Interviewer: The target is a Gag-pol polyprotein from Sesamum, possibly a single domain of it: MMTEESREKQEIIFGSQDLEKDVATNNDAVVISATIANFWVKKVLMDSGSSADIIFYKAFSQMGINNAELTWVNTPLTSFSGSIVEPVGEVTLPISLGSYPKWITKMVKFFIVDTPSAYNVILGRPSLNAFQAIASTYHLKLKFSTPNGIGEEVGDQRQARECYANSLKKKANDPPNESSNRGKASINPEDVIATRDEKDPLATKKRKVEERMGPIEEVKTIDLTQ
The starting binder is a minibinder of 89 residues: QVFSLYPGLSEEKQEIFQKYQQKMQEAAEEFLEENKGGDDPDLSQLVIFGMNKMLYEFLKENAGLSEEEFARRMEELFKEFKEFLEELR

A model of the two together, with the target as the first chain:
């Protein structure tokens, strides 16, 4: 076990061992999944150009947090392009990065923004600094400090490419819905596993957590053209 | 930056919260080690969900307390979290 002073002096290093297969030829954004509060949230963009940490309202609305818990703010946000966005409100939530044993949770203030976005969340400089994190677009990887050493999250190329493709879609494809989604049961594999067998030891543990804490759900990405 | 994380929480309460948050993480790590949860990402995820929910609800309900009462309630939260871990065994 490292001492607290020793942990504070840990260096973040990226070497050739950090190159994921086929990553060296990509221009993908660093997009990860993370636990925010009691939700597994996909499409989390690492953006050191952002002065704020943001949850987009469509993602926030899936998280079961009452809008009354938002603190009203009068703080216009300016994007890199110069667009001005006014947050719906702000809320401080725990966010967890990494996996056992190299994991850490930080309380992060998120601005809730009601603007169409291909991403669910943007982690900007405040959270990146709180995690002492460095994102490498070349290695498609995020590294950060944890009590047990340097943790990491590998960028998800599929999510990054999906987000990029969605960002190219304007309002040109704005049908209300697709009939296949409404005329057929579309079952998320995670949902099927979670509700399949109440005798499964893990399903029992999940039920106990949900009875104590409320529902546990994955934050789903909503296609803006849906 | 510290100010933006906990706008209604004094510096001393922030230190108390972080101390207990670390104690909760340490208890979670001990639990996962004992139950091989490090090789079971779903169990690890349930532990993280519970911890995060408890931390969030605590701040929502207790940020306005005196420093002494805040510390006492953090100790109670920590005990509740250990009970939660026992329920997962």
């Amino acid at each position: 076990m490292m001492t607290e002073e020793s942990r504070e002096k840990q260096e973040i290093i990226f070497g050739s061992q950090d190159l994921e297969k086929d990553v060296a030829t990509n221009n993908d954004a660093v997009v990860i999944s993370a636990t925010i509060a009691n939700f597994w949230v996909k499409k989390v963009l690492m953006d050191s150009g952002s002065s704020a940490d943001i949850i987009f309202y469509k993602a926030f609305s899936q998280m079961g947090i009452n809008n009354a818990e938002l603190t009203w703010v009068n703080t216009p946000l300016t994007s890199f392009s110069g667009s001005i966005v006014e947050p719906v409100g702000e809320v401080t939530l725990p966010i967890s990065l990494g996996s056992y044993p190299k994991w850490i949770t930080k309380m992060v203030k998120f601005f809730i923004v009601d603007t169409p976005s291909a991403y669910n969340v943007i982690l900007g400089r405040p959270s990146l600094n709180a995690f002492q994190a460095i994102a490498s677009t070349y290695h498609l990887k995020l590294k950060f400090s944890t009590p047990n050493g340097i943790g990491e999250e590998v960028g998800d190329q599929r999510q990054a490419r999906e987000c990029y493709a969605n960002s190219l879609k304007k309002k040109a494809n704005d049908p209300p819905n697709e009939s296949s989604n409404r005329g057929k049961a579309s079952i998320n594999p995670e949902d099927v596993i979670a509700t399949r067998d109440e005798k499964d030891p893990l399903a029992t543990k999940k039920r106990k957590v949900e009875e104590r804490m409320g529902p546990i759900e994955e934050v789903k990405t909503i296609d803006l053209t849906q | 930056q510290v100010f933006s994380l906990y706008p209604g929480l004094s510096e001393e309460k922030q230190e108390i919260f972080q101390k207990y948050q670390q104690k909760m993480q340490e208890a979670a790590e001990e639990f996962l080690e004992e139950n091989k949860g490090g090789d079971d990402p779903d169990l690890s995820q349930l532990v993280i969900f519970g911890m995060n929910k408890m931390l969030y609800e605590f701040l929502k309900e207790n940020a306005g307390l005196s420093e002494e009462e805040f510390a006492r309630r953090m100790e109670e939260l920590f005990k509740e979290f250990k009970e939660f871990l026992e329920e997962l065994r």
Where on the target does this binder sit?

Designer: Helices 1 and 2 cover a mostly nonpolar patch on the target: T35 to N38, T92 to P94, Y100, W103, T105 and M107. The target's E69 sits at one edge, and helix 3 lies along its stretch from K205 to M213. All of this is computed, not measured: the structures are modelled, and the rankings are a model's judgement of the interface.

Interviewer: The first variant has two changes, Y to H at position 56 and R to M at position 89. How does it fare?

Designer: Predicted binding is essentially unchanged, so the parent stays. Y56, on helix 2, hydrogen-bonds to the target's E69 and packs against L93 and P94. H56 keeps all of that and adds I65. That probably explains the level result, since histidine is also a ring that can hydrogen-bond. Position 89, at the chain's end, has only a slight contact with K205 to lose.

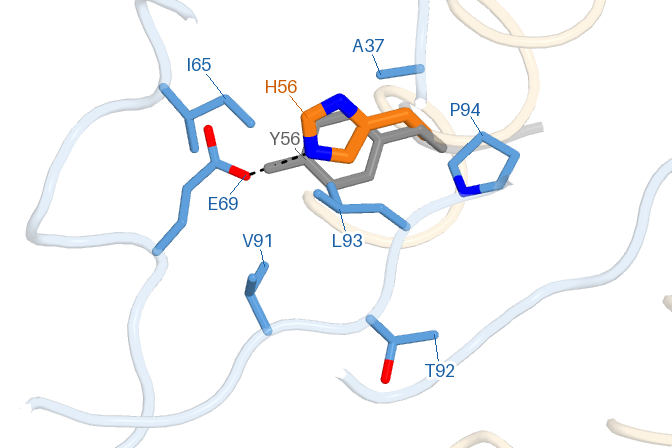
Y to H at position 56, with the old side chain in gray, the new one in orange and target residues including E69, L93 and P94 in blue. Each close-up shows one of several predicted models, with close polar atoms joined by dashes; only those that persist from model to model count as bonds in the text.

Interviewer: Next, L to D at position 5 and E to A at position 33.

Designer: This variant ranks higher, and both changes carry forward. L5 sits in the loop before helix 1, where its backbone hydrogen-bonds to the target's T92. D5 instead forms a salt bridge with K109, and its negative charge plausibly suits that lysine. On helix 1, E33 starts with a side-chain hydrogen bond to Y100, while A33 reaches Y100 through its backbone. The two changes arrive together, so neither can take the credit alone.

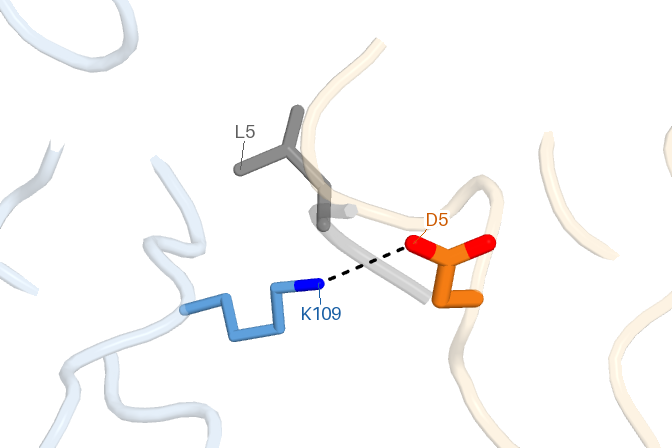
L to D at position 5, with the old binder laid onto the new pose and the target's K109 drawn.

Interviewer: On helix 1, Q to M at position 21 and E to D at position 29. What happens?

Designer: Computed binding goes up again, and the new parent has both changes. Q21 hydrogen-bonds to the backbone of the target's T105. M21 gives that up and packs on T105 and M107, and a nonpolar side chain may be more at home beside that methionine. D29, one carbon shorter than E29, still packs on Y100 and hydrogen-bonds to both W103 and N148. Which change matters more is unresolved.

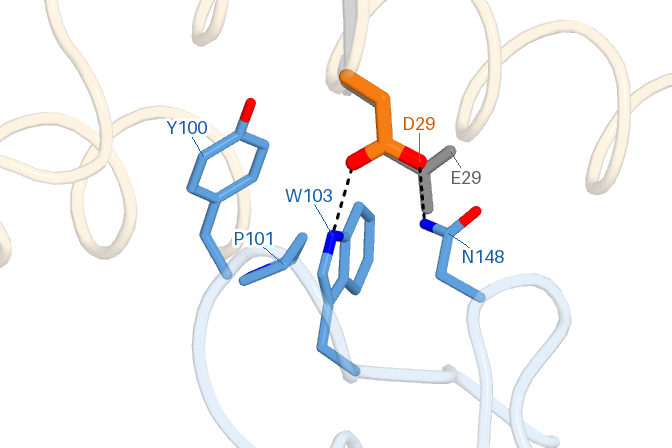
E to D at position 29, with the target's Y100, P101, W103 and N148.

Interviewer: Now L to M at position 32 with G to D at position 50.

Designer: It ranks level with the parent, which stays. L32, on helix 1, packs on the target's Y100, and M32 touches both Y100 and W103. One flexible nonpolar side chain replaces another, so a small effect is unsurprising. On helix 2, G50 only grazes M213, and D50 makes no steady contact.

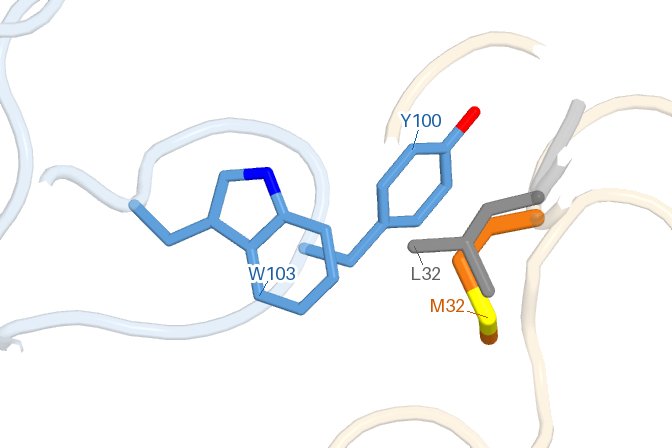
L to M at position 32, with the target's Y100 and W103.

Interviewer: Two changes on helix 2: D to K at position 42 and N to F at position 52.

Designer: This one is expected to hurt badly, so the parent is kept. In the parent, D42 packs on the target's L202. N52 hydrogen-bonds to the backbone of A37 and to S96, and packs on A37 and P94. The model can't place the variant reliably, so the new contacts can't be read. One likely factor is that phenylalanine cannot make asparagine's hydrogen bonds, though K42 may share the blame.

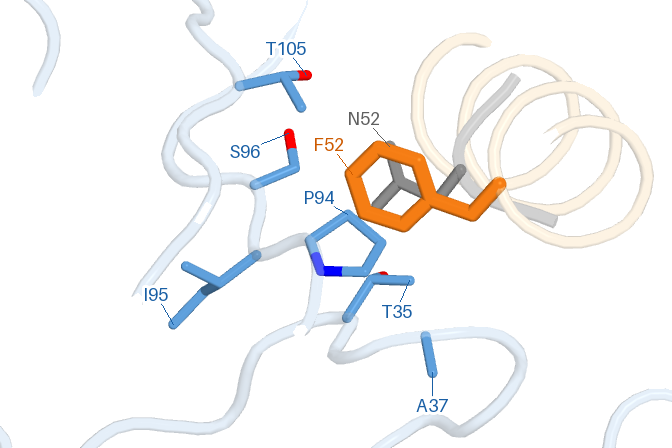
N to F at position 52, with target residues including A37, P94 and S96.

Interviewer: Position 29 again, this time D to F, along with R to K at position 89.

Designer: There is no real change in predicted binding, and the parent stays. D29 hydrogen-bonds to the target's W103 and N148. F29 loses those bonds but packs across Y100, P101, W103 and N148. Aromatic packing seems to make up for the lost polar contacts. At position 89, lysine brushes K205 just as arginine does.

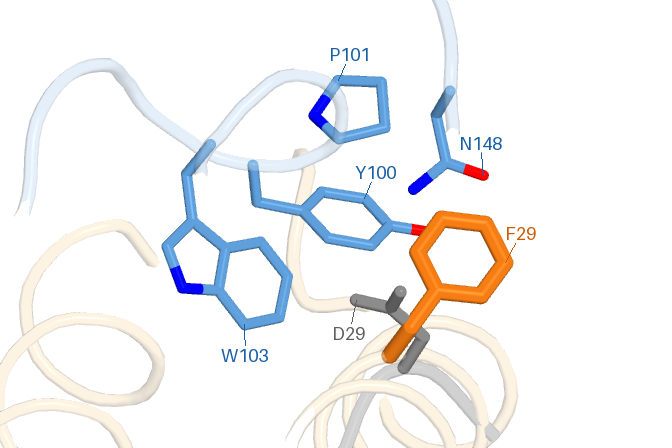
D to F at position 29, with the target's Y100, P101, W103 and N148.

Interviewer: S to Y at position 44 and N to G at position 52, both on helix 2?

Designer: Predicted binding is reduced, and neither change is kept. Y44 gains a good deal: it packs on the target's S99, Y100 and W103, and hydrogen-bonds to the backbone of G98. G52 loses the hydrogen bonds to A37 and S96 and only grazes A37 and P94. Glycine has no side chain to bond with, and that loss probably outweighs what Y44 adds.

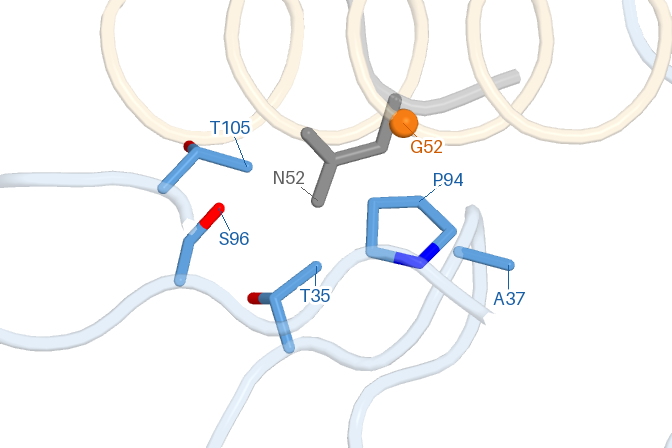
N to G at position 52, with the target's T35, A37, P94, S96 and T105.

Interviewer: Then L to A at position 59, on helix 2, and L to H at position 88, on helix 3.

Designer: The variant ranks about even with the parent, which remains in place. A59 touches the target's M107 as lightly as L59 does. L88 packs on K205 and hydrogen-bonds to it through its backbone, whereas H88 has no steady contact. The whole pose shifts, and D5 picks up a salt bridge with K106, which may offset the loss.

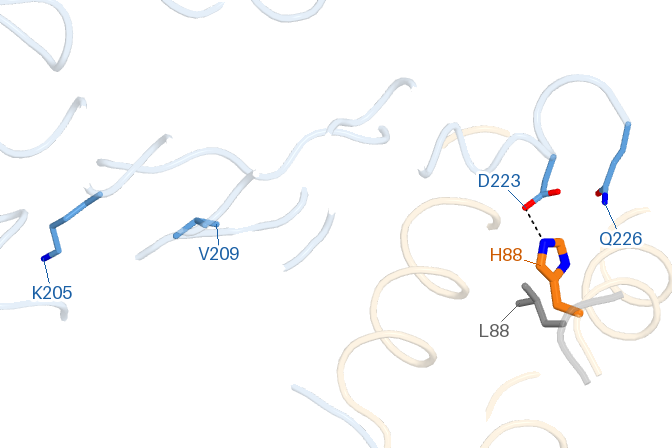
L to H at position 88, with the target's K205, V209, D223 and Q226.

Interviewer: Q to R at position 25, on helix 1, and M to D at position 51, on helix 2.

Designer: It is expected to be a much weaker binder, so the parent stands. Both residues meet the target's W103 in the parent: Q25 packs on it and hydrogen-bonds to its backbone, and M51 packs on it. Here too the modelled pose is unreliable, so the new contacts are unknown. A charged aspartate is probably a poor replacement for a nonpolar side chain against tryptophan, but R25 can't be cleared either.

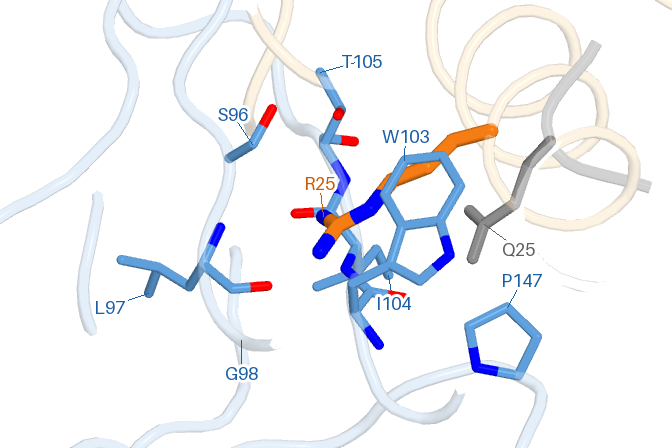
Q to R at position 25, with the variant laid onto the earlier design's pose and target residues including W103, T105 and P147.

Interviewer: What about M to F at position 21 and F to A at position 49?

Designer: This variant ranks lower and is dropped. F21 still packs on the target's T105 but no longer on M107. On helix 2, F49 packs on T35, N38, F39 and I216, while A49 keeps only N38. The smaller side chain simply covers less here, which may be part of the drop. The pairing doesn't show which change costs more.

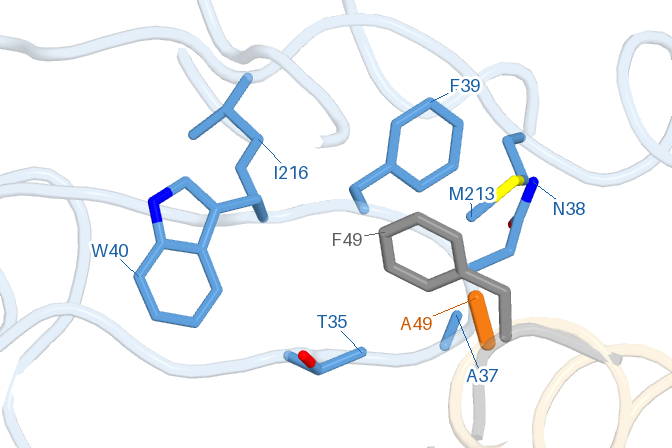
F to A at position 49, with target residues including T35, N38, F39 and I216.

Interviewer: L to Y at position 43 and L to A at position 88.

Designer: Computed binding holds steady, with no reason to replace the parent. Y43, on helix 2, packs on the target's L202 and K205, which L43 only grazes. A88 gives up the contacts with K205 and just touches V209. The larger tyrosine may be covering for the smaller alanine.

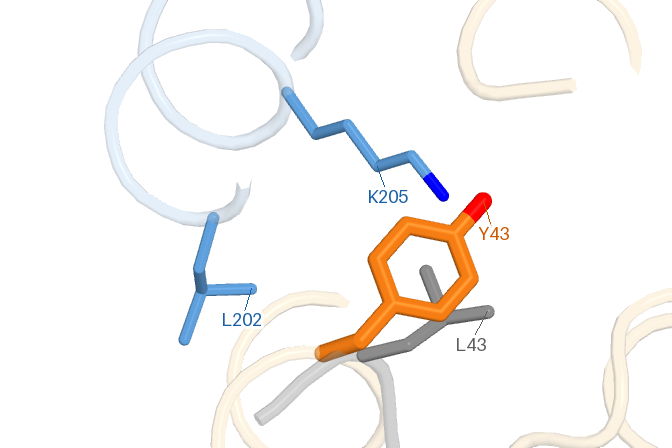
L to Y at position 43, with the target's L202 and K205.

Interviewer: Back to position 49, now F to W, with Y to F at position 56.

Designer: The pair is expected to hurt, and the parent stays. W49 packs on the target's N38 and I216 but loses T35 and F39. F56 still packs on L93 and P94 and adds I65, but its hydrogen bond to E69 is gone. Phenylalanine lacks the hydroxyl that tyrosine has, a plausible part of the loss, though W49 may contribute.

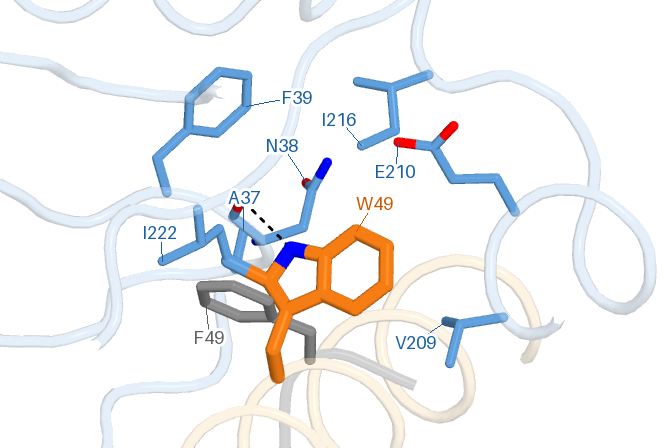
F to W at position 49, with target residues including N38, F39 and I216.

Interviewer: S to V at position 44 and Q to R at position 45, side by side on helix 2.

Designer: Neither better nor worse, by the predictions, so the parent is unchanged. V44 packs on the target's Y100, which S44 barely reaches. Q45 hydrogen-bonds to T35, and R45 packs on W40 instead. The gains and losses look roughly balanced.

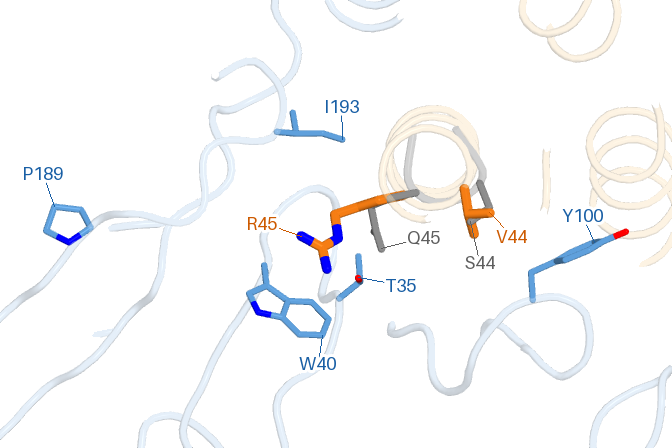
S to V at position 44 and Q to R at position 45, with the target's T35, W40, Y100, P189 and I193.

Interviewer: F to A at position 49 once more, now with L to R at position 88.

Designer: This variant ranks higher and becomes the parent, with both changes kept. The pose shifts. A49 packs on the target's N38 and I222, and the side chain of R88 hydrogen-bonds to the backbone of L224. Nearby, L46 now packs on L224, and N52 gains a hydrogen bond to T105. Arginine's long polar side chain may help by reaching L224, but the contacts don't separate its effect from that of A49.

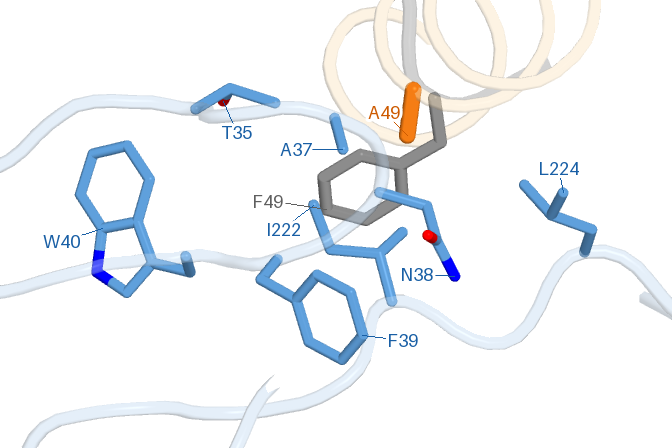
F to A at position 49, with target residues including N38, I222 and L224.

Interviewer: N to V at position 52 and F to V at position 84, on helix 3.

Designer: Predicted binding falls steeply, and the parent is retained. V52 still packs on the target's A37 and P94 and adds T35, but every hydrogen bond N52 makes, to A37, S96 and T105, disappears. Valine's side chain is nonpolar and can't replace them, a likely reason for much of the fall. F84 only grazes L224, and V84 has no steady contact.

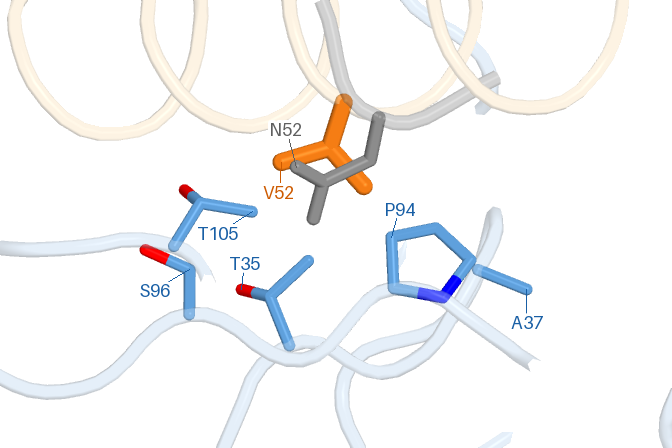
N to V at position 52, with the target's T35, A37, P94, S96 and T105.

Interviewer: V to E at position 2, in the first loop, and L to F at position 46, on helix 2.

Designer: It comes out on a par with the parent, which stays. E2 forms a salt bridge with the target's K106, where V2 only skims M107, V108 and K109. F46 packs on L224 as L46 does, but R88 loses its hydrogen bond to L224's backbone. That loss may cancel the benefit of the new charge pair.

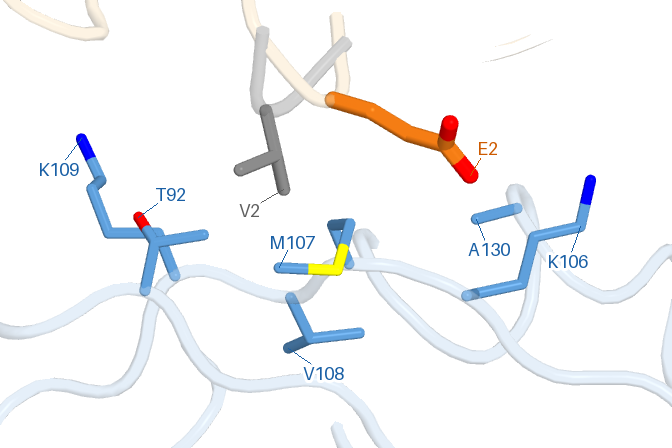
V to E at position 2, with target residues including K106, M107 and K109.

Interviewer: D to E at position 29 and N to H at position 52?

Designer: That is expected to be a weaker binder, so the parent holds. E29 keeps D29's contacts with the target's Y100, W103 and N148, and also packs on W103. H52 still bonds to A37 and S96 and packs more widely, but loses the hydrogen bond to T105. Beyond that one loss, the contacts don't explain the lower rank.

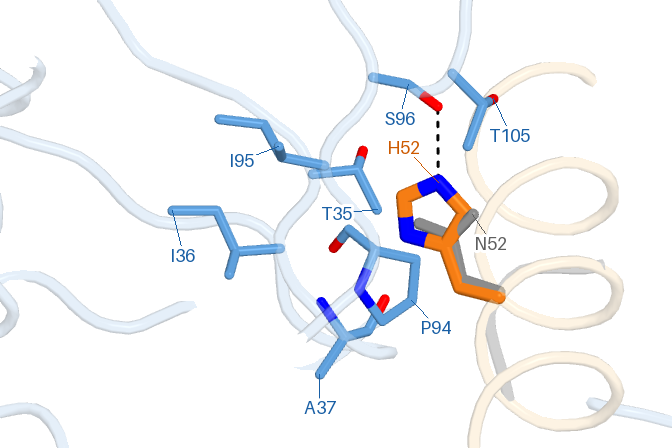
N to H at position 52, with the old binder laid onto the new pose and target residues including A37, P94, S96 and T105.

Interviewer: Which design finishes on top?

Designer: The parent carrying L5D, Q21M, E29D, E33A, F49A and L88R. It is predicted to bind far better than the starting design. Its sequence is: QVFSDYPGLSEEKQEIFQKYMQKMQEAADEFLAENKGGDDPDLSQLVIAGMNKMLYEFLKENAGLSEEEFARRMEELFKEFKEFLEERR

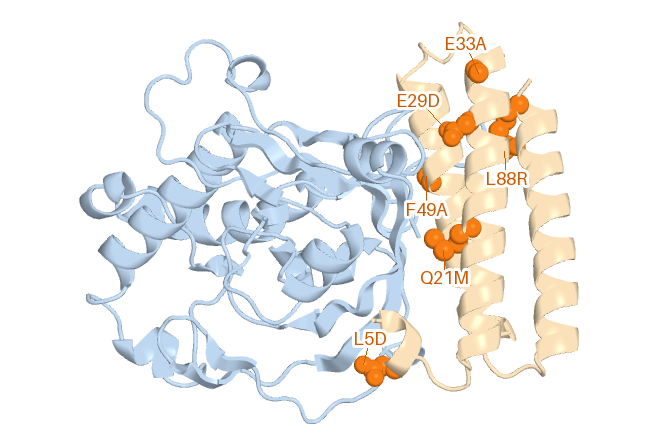
The whole final complex, with the target in pale blue, the binder in pale orange and the side chains that differ from the start as orange spheres.

Interviewer: So what does this target want from a binder?

Designer: The predictions favor asparagine at position 52 above all. It hydrogen-bonds to the target's A37, S96 and T105, and F, G, V and H all rank lower there, though each arrives with a second change.

Position 56 favors a ring that can hydrogen-bond to E69: Y and H both serve, while F comes with a loss. Around W103, the safer choice is to keep Q25 and a nonpolar M51, and to avoid R25 with D51, a pair whose separate effects are unknown.

At position 21, methionine looks suitable beside T105 and M107. Position 29 accepts D or F against Y100 and W103, while a return to E is tested only alongside H52. An acid at position 5 can pair with K109, but the level result for E2 shows that an added salt bridge doesn't guarantee a gain.

Position 49 depends on its partners: alanine ranks lower with F21 and higher with R88. Position 88 tolerates H and A, and arginine is part of a gain there. Positions 32, 43, 44, 45 and 46 each accept a substitution without much predicted effect, so they offer room to vary, while position 52 offers very little.